Mutating an antibody Fv against a replication initiator A domain

A lysine on one of the target's helices reaches into the meeting point of the antibody's two variable domains, with loops from VH and VL gathered around it. The target is a replication initiator A N-terminal domain-containing protein from Eubacteriales.

Target sequence: MFTFFRLPKCLVNNVYFAELSADAKLLYAFFLDRVSLSIKNGWIDDKGRVFIYYSVKRVCKDLNCGTQKACKLLDELEKAGVLERKRQGPGKPNKLYLKKVF

Starting Fv: VH: EVKLVESGGGLVKPGGSLKLSCTASGITDPNDETSWVRQIPEKRLEWVASITALGGTFYPDSVKGRFTISRDNVRNILYLQMSSLRSEDTALYYCARGENLDYWGQGTLVTVSS VL: DIVMTQAAFSNPVTLGTSASISCRSTKSVVISKWGAPFYWYLQKPGQSPQLLIYQISYLASGVPDRFSSSGSGTDFTLRISRVEAEDVGVYYCAQDHNNILTFGGGTKLEIK

Predicted complex (target, then binder):
């Protein structure tokens, strides 16, 4: 038995996403997997939107990359409109909202 | 309330092996990153191992190849297998939970001495 | 190798006044809107370390707002307004760089 991440095919075959790097597409799949856990944990804001917590440090470890690359990949996803950051008040982590592309 | 309790420390001769455990309770995400950090008497904190939600393991060069971090997510137990121990491994070993090292246990003492 | 440098002792302070603790790194901390992997920890006498600040300036849960932190690049400062007796302890900075976490040597806060 093996485990897997789901990567929406539109990230590969839709020209809108042609400028996303392969690593950014992989990171999207990691975020999509985390969304499933968020639903199970009840991480839903007061408007009914599912959010995740996923730090730069975690991106670095999960992709085995440096901090600058991790930030660049997050910027790619945000620029493509598939990731939204909501800042919370002092001492609270950012909420990340993943836009479904499928 | 998150509570972490380390165990398994003790006196061991150079070249020996020891396995530390850390039992966690009051946690909400059993897949959170967890880590071992040691404190050399009177002095510095030194990170020695981490295991991530995806199961990736990370070590500094000072212990790589000698220490192995692992965990049981069902029982919420973190392990550190130490081998080829040296006198410089003498320290108080803390387990810590969260990517920011948000929660710490009280530590278990490892003494490596002839 | 990254070196995080702190003075071993702060200038002694009078209760109710401000204190600051400096940290210098040989490796610049990468800062972005997504975060920055720089931290402060406090170890009170006889206790385990506790998280004080993460992402340079964000307070950990339960930390009073008289604590603050700022900095960029290689230089960082922790500030404590209105120092209280319970603030006594050793303050450690830390940086995560390329999946290696490095602590400073610690600065002991002294009260006159």
């Amino acid at each position: 038995m093996f485990t897997f991440f789901r990567l929406p095919k539109c990230l590969v075959n839709n020209v809108y996403f042609a400028e996303l790097s392969a690593d950014a597409k992989l990171l999207y799949a990691f975020f999509l997997d985390r969304v499933s856990l968020s639903i199970k944990n009840g991480w839903i804001d007061d408007k009914g939107r599912v959010f995740i917590y996923y730090s730069v440090k975690r991106v670095c470890k999960d992709l085995n990359c440096g901090t600058q690359k991790a930030c660049k990949l997050l910027d790619e996803l945000e620029k493509a409109g598939v990731l939204e950051r909501k800042r919370q008040g002092p001492g609270k982590p950012n909420k990340l909202y993943l836009k479904k592309v499928f | 309330e998150v509570k972490l309790v380390e165990s398994g420390g003790g006196l061991v001769k150079p070249g020996g092996s020891l396995k530390l455990s850390c039992t966690a309770s009051g946690i909400t995400d059993p897949n959170d990153e967890t880590s071992w950090v040691r404190q050399i008497p009177e002095k510095r904190l030194e990170w020695v191992a981490s295991i991530t939600a995806l199961g990736g393991t990370f070590y500094p060069d000072s212990v790589k190849g000698r220490f192995t971090i692992s965990r049981d997510n069902v029982r919420n137990i973190l392990y550190l297998q130490m081998s080829s121990l040296r006198s410089e491994d003498t320290a108080l070993y803390y387990c810590a939970r969260g990517e920011n090292l948000d929660y710490w246990g009280q530590g278990t003492l490892v003494t490596v001495s002839s | 190798d990254i070196v995080m440098t702190q003075a071993a002792f702060s200038n002694p302070v009078t209760l109710g006044t401000s204190a600051s603790i400096s940290c210098r790194s040989t490796k610049s901390v990468v800062i972005s809107k997504w975060g920055a992997p720089f931290y402060w920890y406090l170890q009170k006498p006889g206790q385990s370390p506790q998280l004080l600040i993460y992402q340079i300036s964000y307070l950990a849960s339960g930390v009073p707002d008289r604590f603050s932190s700022s900095g960029s690049g290689t230089d960082f400062t922790l500030r404590i307004s209105r120092v209280e007796a319970e603030d006594v302890g050793v303050y450690y900075c830390a940086q995560d760089h390329n999946n290696i976490l490095t602590f400073g040597g610690g600065t002991k806060l002294e009260i006159k």

All structures and outcomes here are a model's predictions, and none comes from a bench experiment. Numbering is sequential along each chain, not an antibody scheme. Binder residues carry a VH or VL prefix, and all others belong to the target.

The lysine is K61, which starts out salt-bridged to VH E33 and touched by VH T52, VH F58 and VL N99. Further along the site, CDR-L1 lies against the helix bearing T67, C71 and D75. Each variant is compared with the parent, meaning the best design so far.

1. If VH E33→Q, VH L54→F and VL S32→E are made, the Fv is predicted to bind far worse. In the parent, these positions pair with K61, rest on F5 and D62, and touch C71, respectively. The variant has no reliable docked structure. Neutralizing the partner of K61 is a plausible cause, but the mutations cannot be separated.

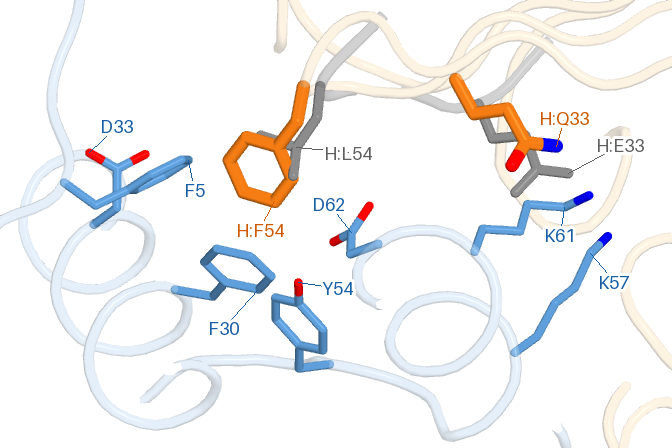
VH L54→F and VH E33→Q near target F5, K61 and D62, with old side chains gray, new ones orange and target residues blue. Here and below, any dashes link polar atoms that lie close in one sampled model; the text goes by what most predictions agree on, which may be fewer bonds.

2. For VH E33→P with VH L54→I and VL L59→V, the result is a large predicted loss relative to the parent. Again the model cannot place the Fv with confidence. Proline removes the charge facing K61 and constrains the CDR-H1 backbone, making it a stronger suspect than the conservative swaps beside F5 and at VL L59, which only grazes G91.

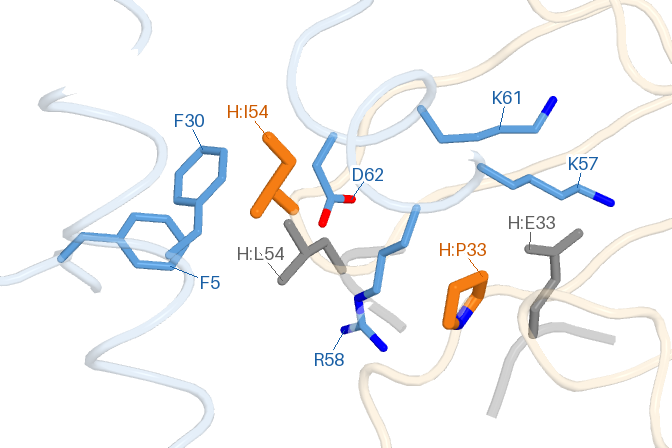
VH L54→I and VH E33→P near target F5, K61 and D62.

3. With VH D29→M, VH E33→D and VL N99→V in place, predicted binding falls steeply. No dependable complex emerges, so only the old contacts can guide us. Methionine cannot keep the salt bridge to R34, aspartate has less reach toward K61, and valine lacks the amide suited to hydrogen bonding with the C60 backbone. Any of these could contribute.

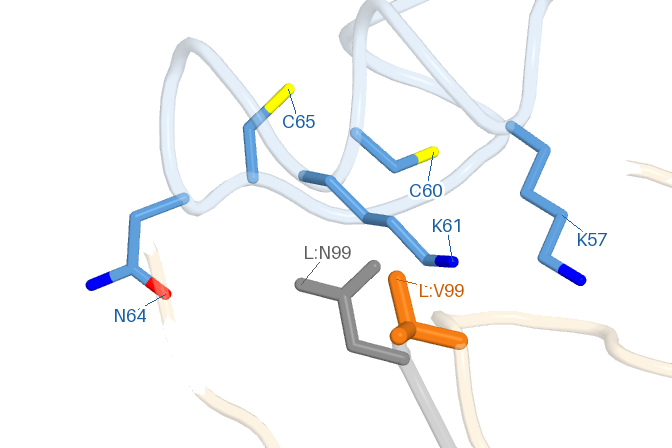
VL N99→V near target C60, K61 and N64.

4. From what the model says, VH E99→D likely enhances binding. This CDR-H3 residue keeps its hydrogen bond to S55 and its backbone hydrogen bond to K57, while adding packing against S55 and R58 and a salt bridge to R58. The shorter side chain seems to seat the same charge more snugly. This variant becomes the parent.

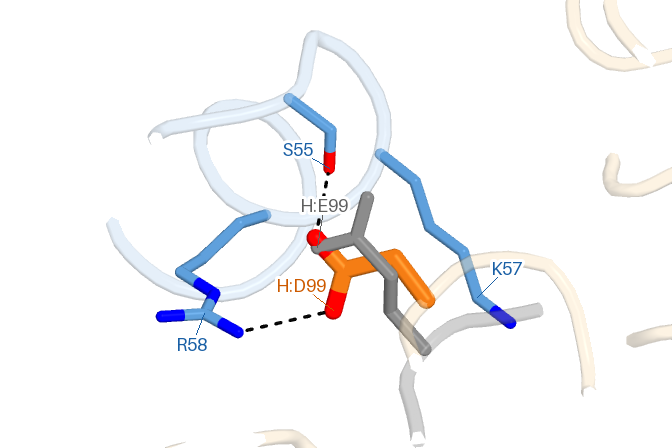
VH E99→D beside target S55, K57 and R58.

5. Predicted affinity for VL S32→P, VL Y58→P and VL S61→N together is reduced. VL P58 meets the G91–P93 loop, where the tyrosine has no stable contact in this parent, and VL position 61 stays clear of the target. VL P32 loses C71, and VL V30 leaves T67 and Q68 as VL I31 moves onto V56, T67 and C71. VH D99 also loses its bond to S55. The rearrangement of CDR-L1 may cost more than the new contacts return.

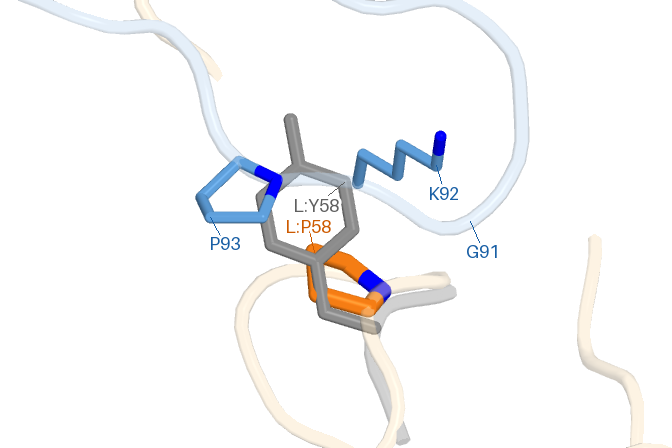
VL Y58→P beside target G91, K92 and P93, with the old binder laid onto the new pose.

6. If we introduce VH N31→D, VL W34→L and VL A60→S, we see much looser predicted binding, with no trustworthy binding mode. In the parent, VH N31 touches L37 and R58, and VL A60 has no lasting contact. VL W34 covers a broad patch including C71, L74, L83 and R85 and hydrogen-bonds to D75. Leucine is smaller and has no side-chain donor, so it is the likeliest cause.

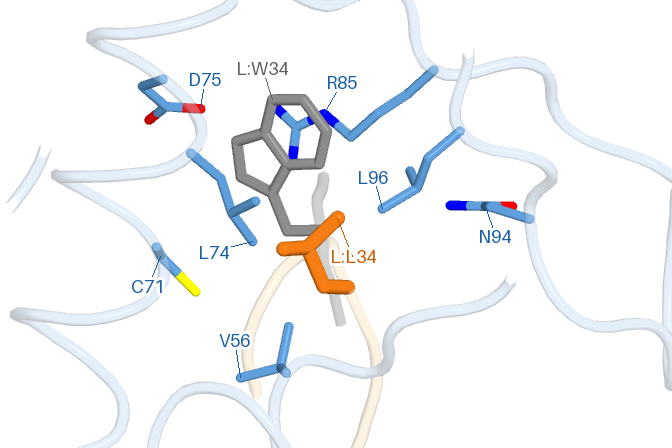
VL W34→L near target C71, L74, D75 and R85.

7. If VH E33→D, VH L54→R and VL S32→P are made, the Fv is expected to bind far worse, and its placement is uncertain. VH E33 bridges both K57 and K61 in this parent, which a shorter acid may not manage. Arginine also puts a charge beside hydrophobic F5, and proline may disturb the loop at C71.

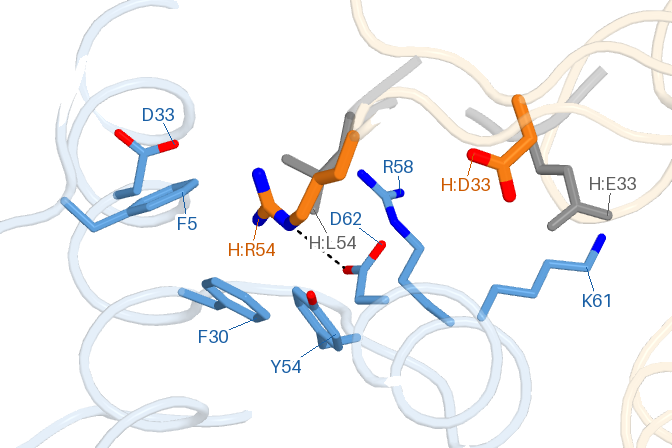
VH L54→R and VH E33→D near target F5, K61 and D62.

8. The combination of VH D99→H, VL Y58→I and VL S61→L gives a predicted loss against the parent. Histidine keeps the backbone bond to K57 and hydrogen-bonds to R58, but gives up the S55 contacts and the salt bridge. VH E33 loses K57 as well. VL I58 picks up G91, while VL L61 makes no steady contact. Weaker charge pairing with this basic helix is a reasonable explanation.

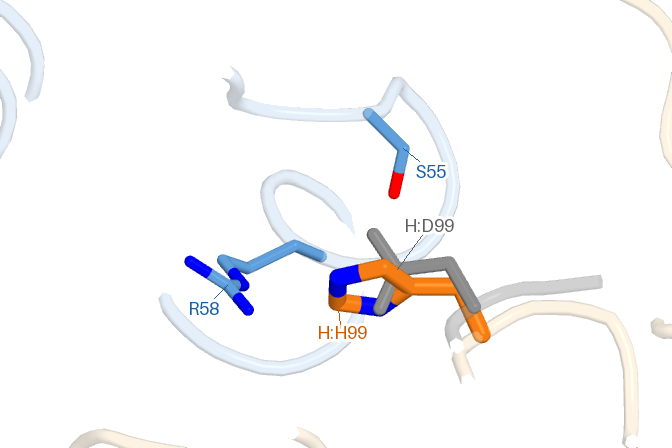
VH D99→H beside target S55 and R58.

9. With VL D96→E in place, predicted binding stays about level. The longer acid in CDR-L3 retains its packing and salt bridge with K57 and also reaches K61. The extra pairing brings no clear benefit, perhaps because VH E33 already serves that lysine. The parent keeps its aspartate.

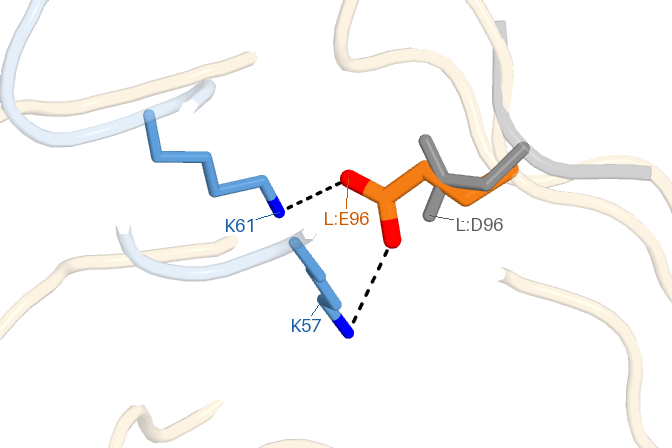
VL D96→E beside target K57 and K61.

10. According to the model, VL Y58→H likely has little effect on binding. Histidine touches and hydrogen-bonds to R87, where the parent's tyrosine holds no steady contact. A bond to a flexible loop arginine may barely repay the water it displaces. The mutation is not kept.

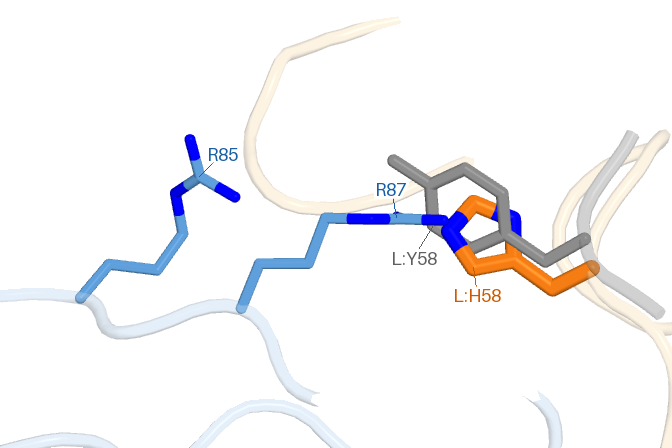
VL Y58→H near target R85 and R87.

11. Predicted affinity for VH N31→D, VH L54→I and VL P37→L together is improved. VH D31 trades contacts with L37 and R58 for packing and a salt bridge with R34. VH I54 stays on F5 and D62, and VL L37 lies against K57, whereas the proline only brushed T67. Meanwhile VH D99 loses its R58 salt bridge and VL K33 comes close to the like-charged R85. The new charge pair and packing may outweigh those costs, though no single mutation can be credited. All three go into the new parent.

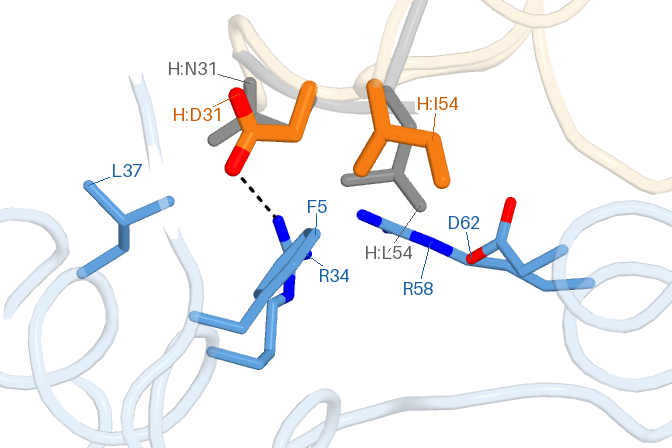
VH N31→D and VH L54→I near target R34, F5 and D62.

12. If we introduce VL D96→Y, the model shows much looser binding. The aspartate pairs with both K57 and K61 in this parent, and tyrosine can only lie against them. VL N99 also shifts from C60 to N64, and VH D31 moves its packing from R34 to L37. Since glutamate was tolerated here, negative charge appears to matter more than exact length.

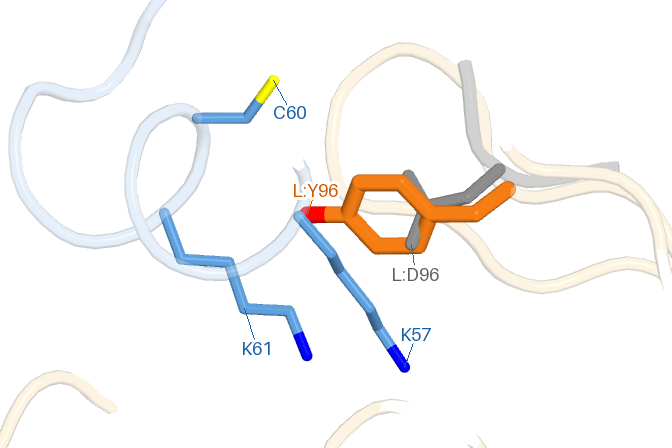
VL D96→Y beside target K57, C60 and K61.

13. If VH F58→D, VL K33→D and VL N99→S are made, the Fv is predicted to bind far worse. VH D58 swaps packing on K61 for a salt bridge, VL D33 pairs with R85 instead of E78, and VH D32 and VH D99 gain bridges to R58. However, VL S99 loses C60 and VL D96 loses K61. The added charge pairs apparently cannot replace the original fit around C60 and K61.

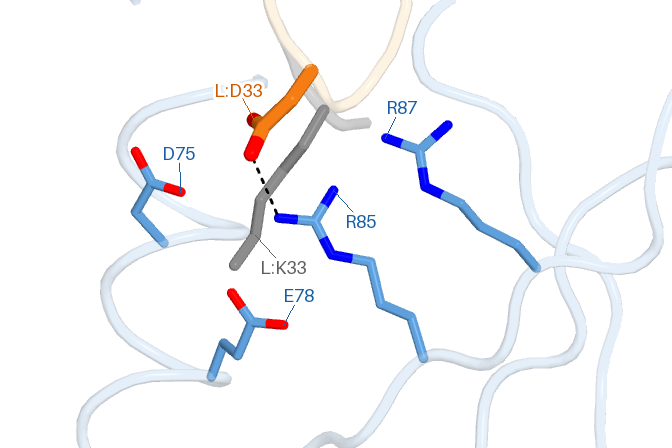
VL K33→D near target D75, E78 and R85.

14. For VL N99→Y alone, the result is a large predicted loss relative to the parent. Tyrosine extends its packing to N64 and C65 and hydrogen-bonds to their backbones. Yet the bond to the C60 backbone disappears, as does the bridge from VL D96 to K61. The ring may spoil a close polar fit, even while touching more of the target.

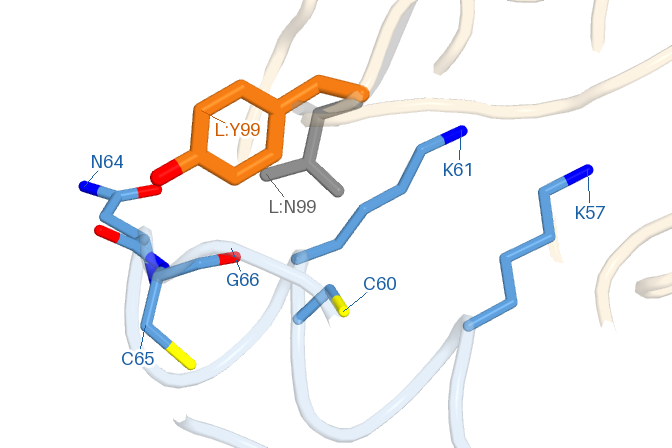
VL N99→Y beside target C60, K61, N64 and C65.

15. With VH D31→Y, VL V30→F and VL I31→V in place, predicted binding is about unchanged. VH Y31 gives up the R34 salt bridge but packs against R34 and L37 and makes a backbone bond to R58, while VH D99 regains its bridge to R58. VL F30 adds C71 to its contacts with T67 and Q68, and VL position 31 stays disengaged. Gains and losses seem to cancel, and the parent stands.

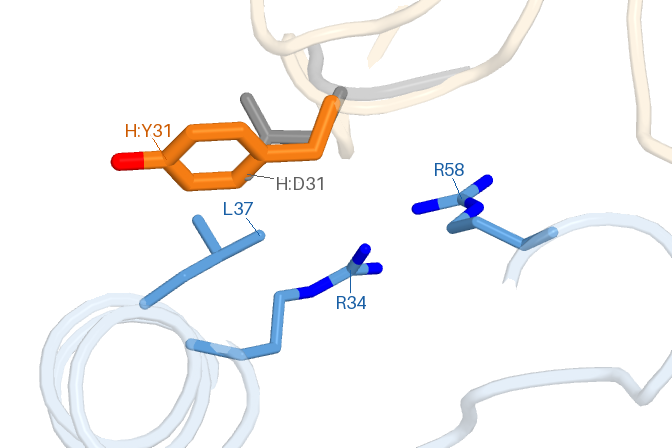
VH D31→Y beside target R34, L37 and R58.

16. From what the model says, combining VH D99→T, VL D96→E and VL N99→F likely diminishes binding. VL E96 holds both lysines and was neutral by itself earlier, so suspicion falls on the others. VH T99 keeps the backbone bond to K57 but loses S55. VL F99 touches C60, K61 and N64 without the hydrogen bond to C60.

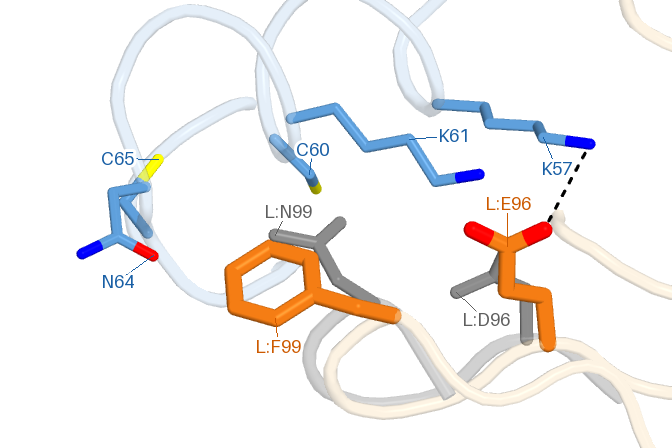
VL N99→F and VL D96→E near target K57, C60, K61 and N64.

17. Predicted affinity for VL W34→F is severely compromised. Phenylalanine still meets C71, L74, D75 and R85, but no longer reaches E78 or L83 and cannot hydrogen-bond to D75. A new salt bridge from VL K33 to D75 does not rescue it. This patch appears to need the indole's size, its NH or both.

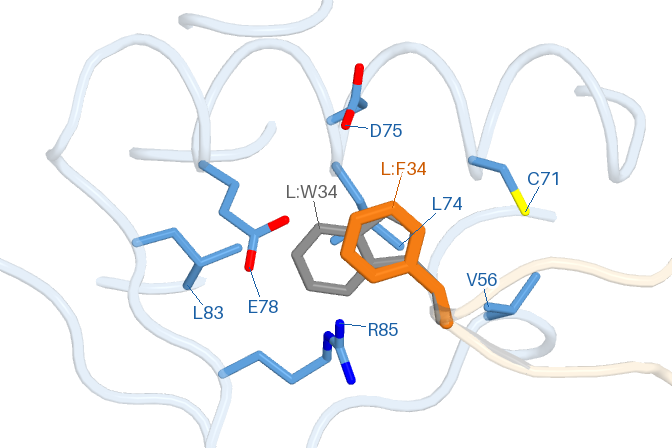
VL W34→F among target C71, L74, D75, E78, L83 and R85.

The best design overall is variant 11, carrying VH N31→D, VH L54→I, VH E99→D and VL P37→L. It is predicted to bind far better than the starting Fv, with moderate confidence in the modelled interface.

Final Fv: VH: EVKLVESGGGLVKPGGSLKLSCTASGITDPDDETSWVRQIPEKRLEWVASITAIGGTFYPDSVKGRFTISRDNVRNILYLQMSSLRSEDTALYYCARGDNLDYWGQGTLVTVSS VL: DIVMTQAAFSNPVTLGTSASISCRSTKSVVISKWGALFYWYLQKPGQSPQLLIYQISYLASGVPDRFSSSGSGTDFTLRISRVEAEDVGVYYCAQDHNNILTFGGGTKLEIK

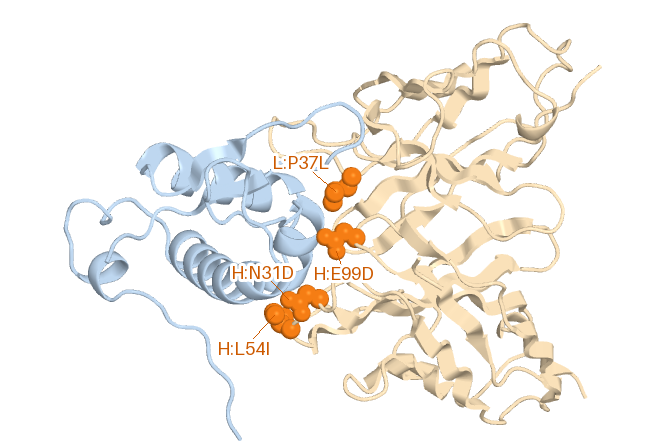
The whole final complex, with the target pale blue, the binder pale orange and side chains that differ from the start as orange spheres.

The predictions favor acids facing the target's K57 and K61: aspartate or glutamate at VL 96, and glutamate at VH 33, although the latter was only changed alongside other mutations. Aspartate is preferred at VH 99, next to S55 and R58. Tryptophan at VL 34 suits the patch around C71, L74, D75 and L83, and asparagine at VL 99 suits the C60 backbone.

Around that core, the best design puts acids at VH 29 and VH 31 toward R34, an aliphatic residue at VH 54 against F5, phenylalanine at VH 58 on K61, and leucine at VL 37 on K57. VH 31, VL 30 and VL 58 appear more forgiving. The predictions argue against shrinking VL W34, removing the acids that face the lysines, or putting an aromatic ring at VL 99, even when the replacement makes new contacts.